The target is an acylphosphatase from Alphaproteobacteria: MSDQTTAMIVNVTGRVQGVGFRAWTKSEAEARGLSGWVRNEPDGSVSALIEGPGAQVATMLKALEKGPRAARVKDVRAIAGAETETPGFRVLEEG

The starting binder is an antibody Fv with a heavy chain (HC) and a light chain (LC): VH: QVQLVQSGAEVKKPGASVKVSCKASGYTFTNNTMHWVRQAPGQGLEWMGYILPDADYTKYNEKFRGKATMTSDTSASTAYMELSSLRSDDTAVYYCARARLKEHSLAYWGQGTTVTVSS VL: DIVMTQSPSTLSASVGDRVTITCKASQDISNELAWYQQKPGKAPKLLISDAGELESGVPSRFSGSGSGTEFTLTISSLQPDDFATYFCQQTGQDKGTFGQGTKLEIK

This is the structural model for those sequences.
């Protein structure tokens, strides 16, 4: 059974700011029907919350490992997150 | 309360494989990753990887890529780790573990499964 | 990989002693460090997260401190239940490397 909701808090490092990463992340998450958010962090990383069906969350995590064409992803760190009650995927102001 | 109960000890010959199970119980809330940690006799702890249950997303310590295969059965709340082509230096206690939500540290641990590989 | 180096490898102490165990990271890990206690034949038990956050149910004689590259676990007055092996772990990456352990023995 794969109808459980999965929520992951993700931190992406590398050359990931100033390369369209957040807009790309929003687009990829929406294409998968995922909820959550993405934002730039002061340390140069990008953070996200990715929530939805486990299979789609898994494909999103794989996509984040590559990133948009201009990005150079070094690492994707993922930990269990809390479920959100807010549908949709948002770009947030810098943390 | 949260419990992680692992399968029993295994004695194997070199070249064989072994599949260790880790059944989670006492928690009805989504937990998204299950980690595996190895401890060779008299040695420290070594992170092997994790699986996101009910998905084909796994993250392995490069040392164990090709040696370990992590799977899960979410309907049974059970994670599995299979070790292939066993060698004597695969003898160890293997733990499953997971963190609380929004935490990195491993708060919940299985009791460990001893795998002994001997001729 | 981030290398975690513990010292000492073995520590002999008596009940009532103040004990300090050190963990050094090969790079800055901010406060992303956990401490575990392990007794023979048992799974590790999480004591401290984020360098100094004491887990619920862990006695207050345990404390953690440090940031950046150097961290300490302190037991203010050693009790019989505290003789065990202690591990640090950097928690800033998914590949959370552990220190090699410090065995705390009765003198």
């Amino acid at each position: 059974m794969s109808d459980q909701t999965t929520a992951m808090i993700v931190n992406v490092t590398g050359r990931v700011q100033g390369v369209g990463f957040r807009a790309w992340t929003k687009s990829e998450a929406e294409a998968r029907g995922l909820s959550g958010w993405v934002r730039n962090e002061p340390d140069g990383s990008v953070s996200a919350l990715i929530e939805g069906p486990g299979a789609q969350v898994a494909t999103m995590l794989k996509a984040l490992e590559k990133g948009p064409r201009a990005a150079r992803v070094k690492d994707v760190r993922a930990i269990a997150g809390a479920e959100t009650e807010t549908p949709g995927f948002r770009v947030l102001e810098e943390g | 309360q949260v419990q992680l109960v692992q399968s029993g000890a295994e004695v194997k010959k070199p070249g064989a494989s072994v599949k260790v199970s880790c059944k989670a119980s006492g928690y009805t809330f989504t937990n998204n990753t299950m980690h595996w940690v190895r401890q060779a006799p008299g040695q420290g702890l070594e992170w092997m990887g994790y699986i996101l249950p009910d998905a084909d997303y796994t993250k392995y310590n490069e040392k164990f890529r090709g040696k370990a295969t992590m799977t899960s059965d979410t309907s049974a709340s059970t994670a599995y780790m299979e070790l292939s082509s066993l060698r004597s230096d695969d003898t160890a206690v293997y733990y499953c573990a997971r963190a609380r939500l929004k935490e990195h540290s491993l708060a919940y641990w299985g009791q460990g499964t001893t795998v002994t590989v001997s001729s | 990989d981030i290398v975690m180096t513990q010292s000492p490898s073995t520590l002999s102490a008596s009940v009532g002693d103040r004990v300090t165990i050190t963990c050094k990271a090969s790079q800055d890990i901010s406060n992303e460090l956990a401490w575990y206690q392990q007794k023979p034949g048992k799974a590790p038990k999480l004591l401290i997260s984020d360098a100094g956050e004491l887990e619920s149910g862990v006695p207050s004689r345990f404390s953690g401190s440090g940031s950046g590259t150097e961290f300490t676990l302190t037991i203010s007055s050693l009790q019989p239940d505290d003789f065990a092996t202690y591990f640090c772990q950097q928690t800033g990456q998914d590949k959370g490397t552990f220190g090699q352990g410090t065995k705390l023995e009765i003198k």

Residues are numbered sequentially along each chain, not by an antibody scheme, and those without an HC or LC prefix belong to the target. All structures and outcomes here are model predictions, and none has been measured.

The site combines a strand running from Asp75 to Ala80 with a helix bearing Ala58, Leu61, Lys62 and Glu65. At the start, HC Tyr57 lies against the helix and HC Asp56 forms a salt bridge with Lys62. CDR-H3 meets the strand around Ala80, while the LC gathers around Arg77. Each candidate is compared with the working design, the best one so far.

What does LC p.Asp94Met do in CDR-L3? Predicted affinity falls sharply. LC Asp94 rests against Arg77 and hydrogen-bonds to the backbone of Ala78. A methionine side chain is poorly suited to such a bond, which may explain the loss, but the model cannot place this candidate reliably, so its contacts are unknown.

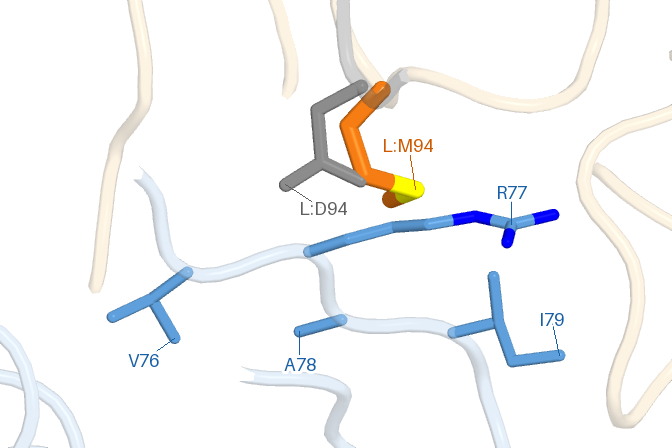
LC p.Asp94Met is laid onto the earlier pose beside Val76 to Ile79, with the old side chain gray, the new one orange and target residues blue. These views use one predicted model apiece and draw its polar contacts as dashes; the description keeps to bonds found in a majority of the models.

How does HC p.Leu101Phe/p.Lys102Ile fare in CDR-H3? It is much less likely to bind, by the model. HC Leu101 normally sits against Ala80 and Gly81, and HC Lys102 makes a backbone-to-backbone hydrogen bond with Ala80. A larger ring or a branched side chain could disturb this close approach, but no dependable structure emerges, and the two effects cannot be separated.

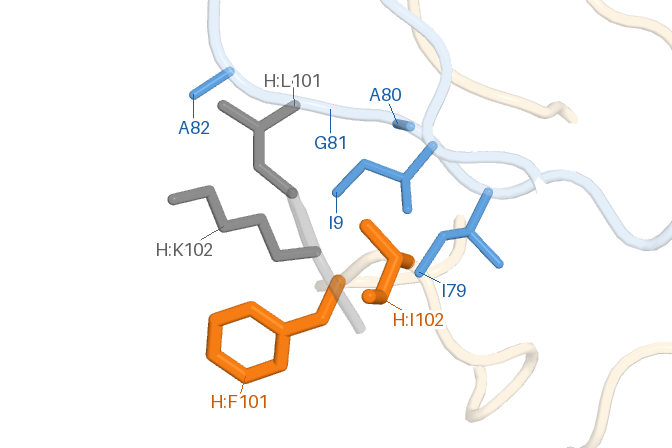
HC p.Leu101Phe/p.Lys102Ile is laid onto the earlier pose near Ile9 and Ile79 to Ala82.

What follows from HC p.Tyr57Met/LC p.Asp94Tyr, in CDR-H2 and CDR-L3? Predicted affinity is far lower. The pair removes the ring that covers the helix and hydrogen-bonds to Glu65, along with the aspartate that reaches Ala78. Either loss could matter, and the modelled complex is too uncertain to show what the replacements do.

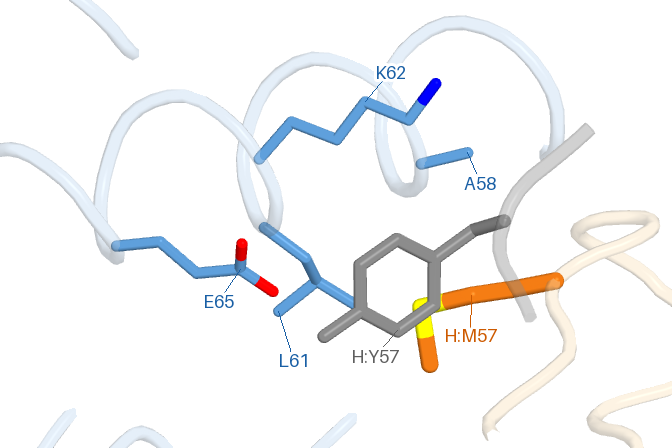
HC p.Tyr57Met is shown with Ala58, Leu61, Lys62 and Glu65.

Does HC p.Lys102Tyr/LC p.Gln93Leu, in the two CDR3 loops, make a difference? Predicted affinity is about the same, and the working design stays. HC Tyr102 keeps the backbone bond to Ala80, adds contact with Ile9, Gly81 and Ala82, and hydrogen-bonds to the Ala82 backbone. LC position 93 only grazes Arg77 before and after. Meanwhile, LC Glu32 loses its salt bridge with Arg77, so gains and losses may cancel.

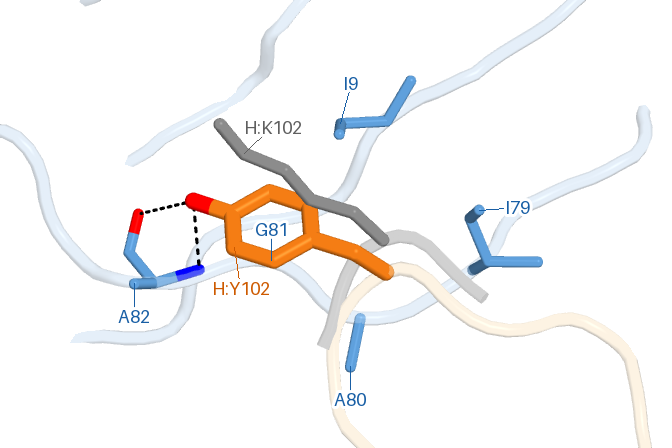
HC p.Lys102Tyr is shown with Ile9 and Ile79 to Ala82.

What about HC p.Thr30Val in CDR-H1? It is computed to be roughly neutral and is not kept. The threonine hardly reaches Thr6, while the similarly sized valine settles against Gln4. This peripheral loop contact seems to be worth little.

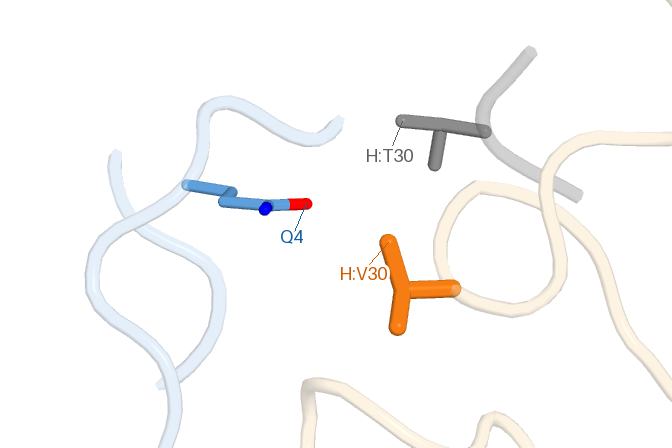
HC p.Thr30Val appears beside Gln4, with the old binder laid onto the new pose.

How does CDR-H2 respond to HC p.Tyr50Asp/p.Leu52Val? The candidate is predicted to bind much more weakly. In the working design, HC Tyr50 brushes Ala78 and HC Leu52 leans on Thr6. Shrinking both and adding a charge might leave this region poorly filled, though there is no trustworthy pose to confirm it or single out either mutation.

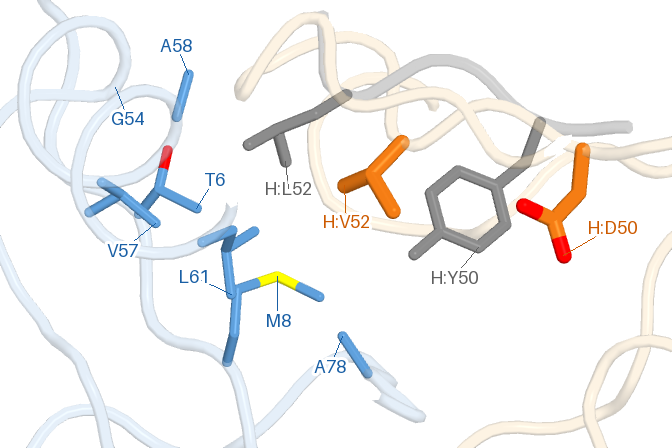
HC p.Tyr50Asp/p.Leu52Val is shown with target residues including Thr6, Met8, Leu61 and Ala78.

What is the effect of HC p.Asn32Tyr in CDR-H1? It is computed to be strongly unfavorable. HC Asn32 makes only a glancing contact with Ala80, and the candidate has no well-defined placement. Perhaps the ring does not fit, since light contact need not mean spare room.

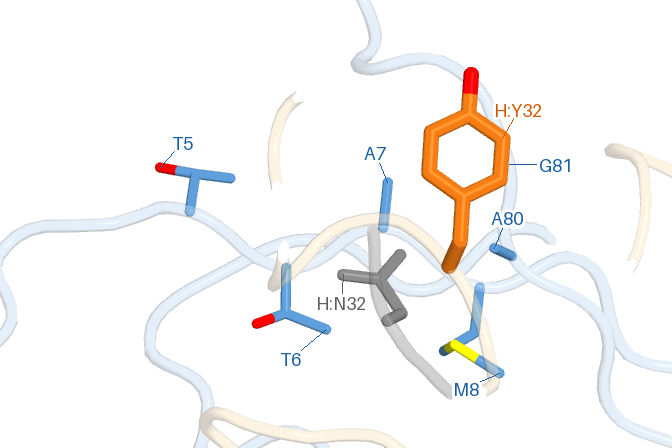
HC p.Asn32Tyr is shown with Thr5 to Met8, Ala80 and Gly81.

Where does HC p.Lys59Tyr, in CDR-H2, lead? Predicted affinity falls steeply. HC Lys59 forms a salt bridge with Asp75 and a hydrogen bond to the Val76 backbone. Tyrosine lacks both its charge and its flexibility, a plausible cause, although the model settles on no clear complex.

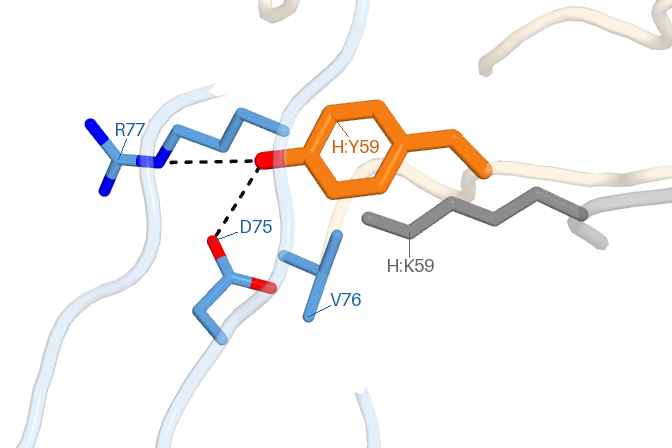
HC p.Lys59Tyr is shown with Asp75, Val76 and Arg77.

What happens with LC p.Gln93Tyr in CDR-L3? By the model, this candidate is far less likely to bind. LC Gln93 scarcely meets Arg77, and the tyrosine cannot be located with confidence, so the contacts do not explain the result.

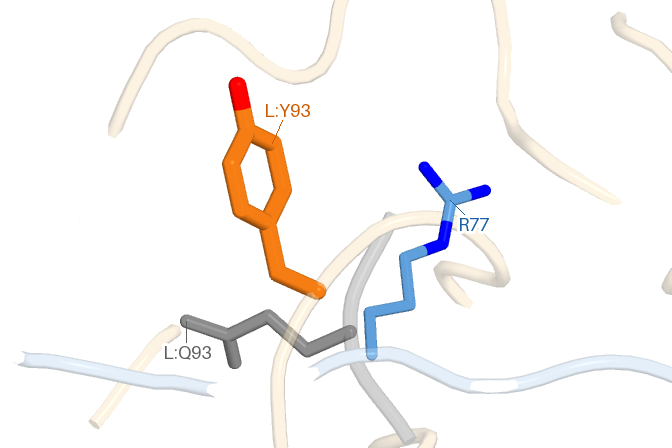
LC p.Gln93Tyr is laid onto the earlier pose beside Arg77.

How does LC p.Asp94Thr fare in the same loop? Predicted affinity rises sharply, and this becomes the working design. Where the aspartate met Arg77 and Ala78, LC Thr94 hydrogen-bonds to Asp75 through both backbone and side chain, and also to the Val76 backbone. A small neutral hydroxyl probably suits a spot beside Asp75, where another carboxylate would be repelled.

The interface also shifts elsewhere. HC Lys59 leaves Asp75 and Val76 for a salt bridge with Glu65, and HC Leu52 loses contact with Thr6.

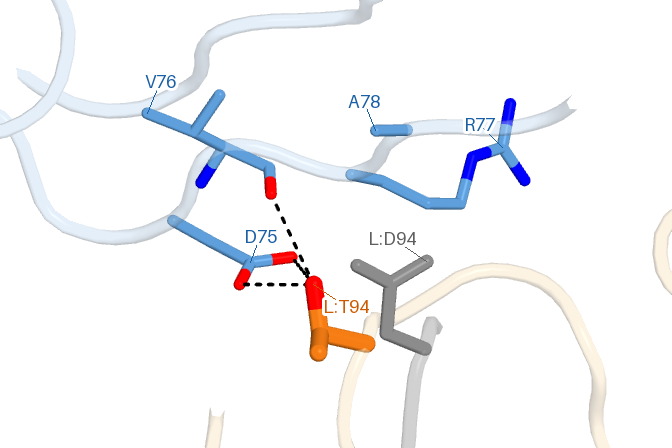
LC p.Asp94Thr is shown with Asp75 to Ala78.

What does HC p.Lys102Gly do in CDR-H3? The candidate is predicted to bind more tightly, and the mutation is carried forward. The backbone bond to Ala80 is present before and after, so no new contact accounts for the gain. Glycine may let the loop make that bond with less strain.

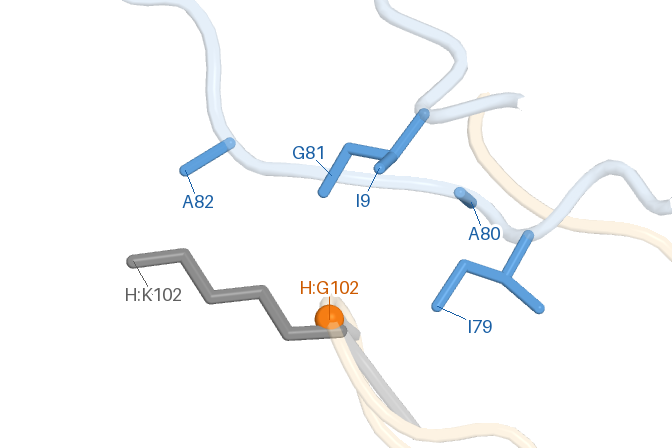
HC p.Lys102Gly is shown with Ile9 and Ile79 to Ala82.

What comes of LC p.Thr94Phe in CDR-L3? Predicted affinity is much lower, so threonine stays. Phenylalanine retains the backbone bond to Asp75 but loses the side-chain bonds to Asp75 and Val76. A new contact between LC Gln93 and Asp75 evidently does not compensate. Together with the methionine and tyrosine candidates, this suggests that the position favors a small polar side chain.

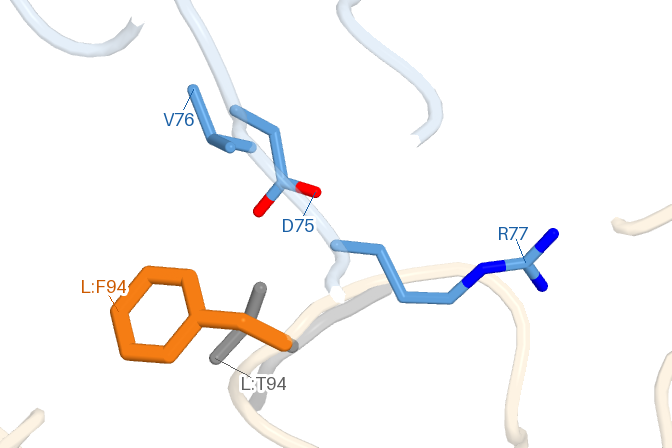
LC p.Thr94Phe is shown with Asp75, Val76 and Arg77.

How do the CDR3 loops take HC p.His104Met/LC p.Gln93Arg? The pair is computed to be unfavorable and is dropped. In the working design, HC His104 rests on Ile79, whereas methionine touches both Arg77 and Ile79. LC Arg93 lies against Asp75, which the glutamine only skimmed, and HC Asp54 gains contact with Ser2, including a hydrogen bond. These added contacts do not explain the decline, and neither mutation can be blamed alone.

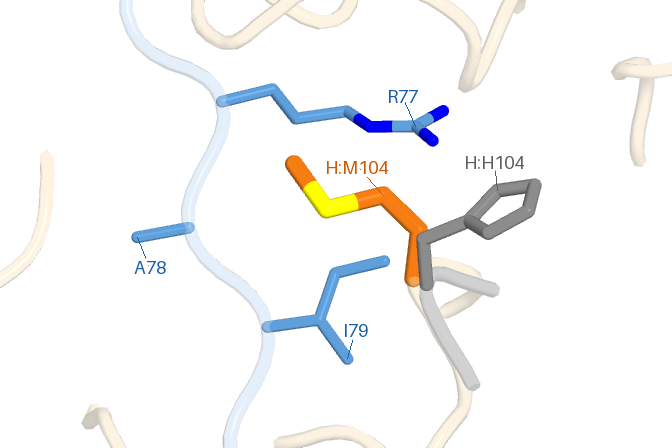
HC p.His104Met is shown with Arg77, Ala78 and Ile79.

What results from HC p.Asp54Gly/LC p.Gly92His, in CDR-H2 and CDR-L3? Predicted affinity is higher, and both mutations enter the working design. HC Asp54 has only marginal contact with Gln4, and its replacement has no lasting partner. LC Gly92, which bonded to Arg77 at the start, hardly meets it by this stage, while LC His92 makes that backbone hydrogen bond again. Histidine may steady the loop, but the gain belongs to the pair.

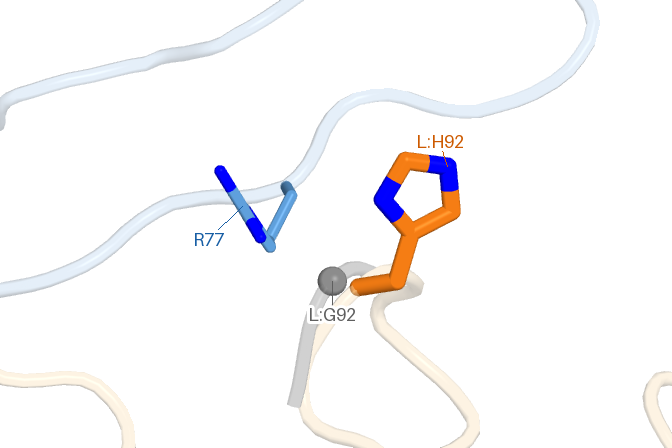
LC p.Gly92His is shown with Arg77.

Does LC p.His92Lys change the picture? Predicted affinity holds about level, and histidine remains. Lysine keeps the backbone bond to Arg77 and adds a salt bridge with Asp43. The cost of ordering and desolvating a long charged side chain may offset that bridge. HC Thr30 also gains a hydrogen bond to Gln4, without evident benefit.

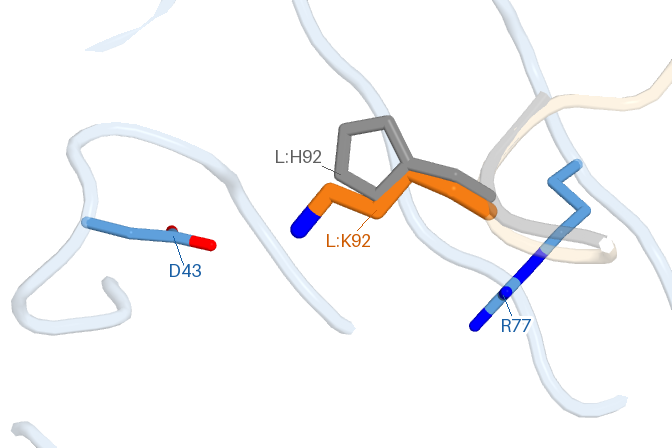
LC p.His92Lys is shown with Asp43 and Arg77.

What is the effect of HC p.Asp56Ser in CDR-H2? The candidate is about as likely to bind, by the model, and is not adopted. Serine gives up the salt bridge with Lys62 but preserves the backbone hydrogen bond to it, and HC Thr30 again bonds to Gln4. Either the charge pair contributes little or the new bond makes up for it.

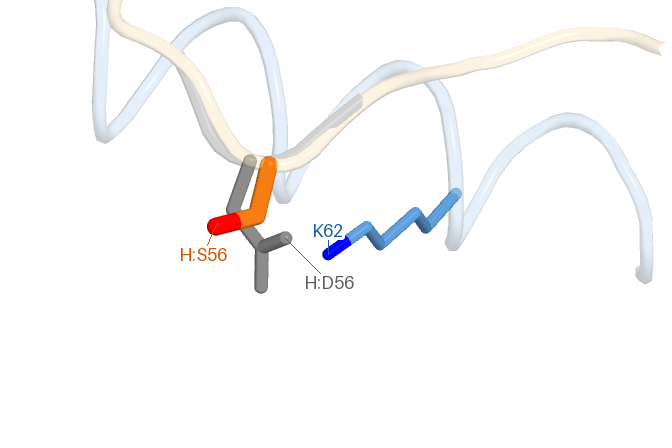
HC p.Asp56Ser is shown with Lys62.

And what of HC p.Tyr57Thr, one position along? Predicted affinity falls, so tyrosine stays. Its ring spans Ala58, Leu61, Lys62 and Glu65 and hydrogen-bonds to Glu65, whereas threonine just reaches Ala58. HC Asp56 also loses its bonds to Lys62, and HC Leu52 loses the Thr6 contact it had regained, although HC Lys59 picks up a salt bridge with Asp75. The broad ring probably helps seat the whole loop on the helix.

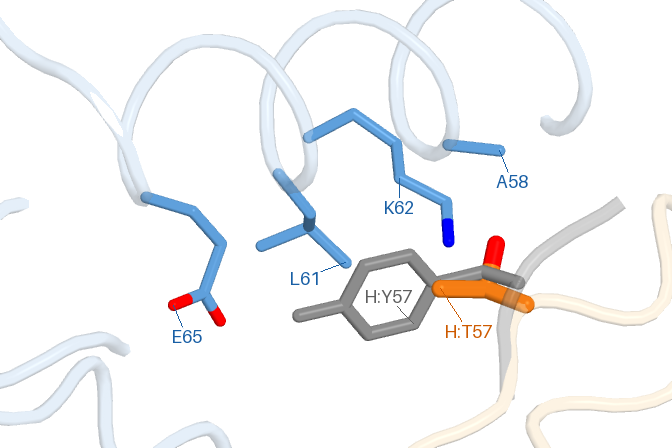
HC p.Tyr57Thr is shown with Ala58, Leu61, Lys62 and Glu65.

The best design overall carries HC p.Asp54Gly/p.Lys102Gly and LC p.Gly92His/p.Asp94Thr. Its predicted affinity is far higher than that of the start, and its interface is modelled with confidence.

Its sequence is: VH: QVQLVQSGAEVKKPGASVKVSCKASGYTFTNNTMHWVRQAPGQGLEWMGYILPGADYTKYNEKFRGKATMTSDTSASTAYMELSSLRSDDTAVYYCARARLGEHSLAYWGQGTTVTVSS VL: DIVMTQSPSTLSASVGDRVTITCKASQDISNELAWYQQKPGKAPKLLISDAGELESGVPSRFSGSGSGTEFTLTISSLQPDDFATYFCQQTHQTKGTFGQGTKLEIK

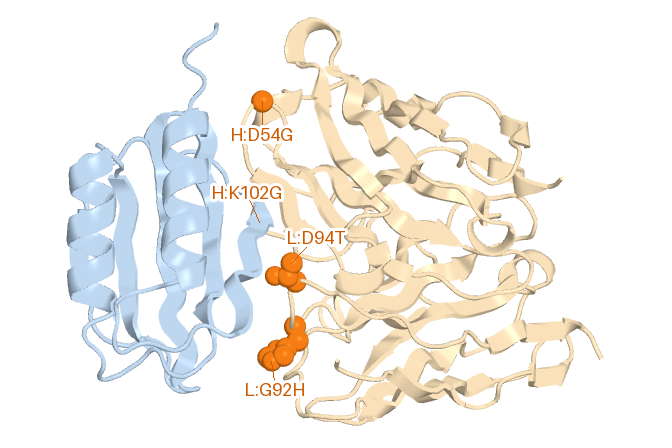
The final complex shows the target in pale blue and the binder in pale orange, with side chains that differ from the start as orange spheres.

Along this target's strand, the predictions favor close hydrogen bonding, much of it through the binder's backbone. The clearest preferences are threonine at LC 94, facing Asp75 and Val76, and glycine at HC 102, bonding to Ala80. Between them, Arg77 is held by acidic LC Glu32 and the backbones of LC Thr91 and LC His92, with lysine serving about equally at LC 92. HC Asn32, HC Leu101 and HC His104 supply the packing from Arg77 to Gly81.

On the helix, the predictions favor tyrosine at HC 57, next to a lysine at HC 59 that can reach an acidic partner. The charge at HC 56 appears optional. They argue against large hydrophobic side chains at LC 94, tyrosine at HC 32, HC 59 or LC 93, and the paired mutations tried at HC 50 and 52, at HC 101 and 102, and at HC 104 and LC 93. An added contact or salt bridge is not, by itself, a reason to expect higher affinity.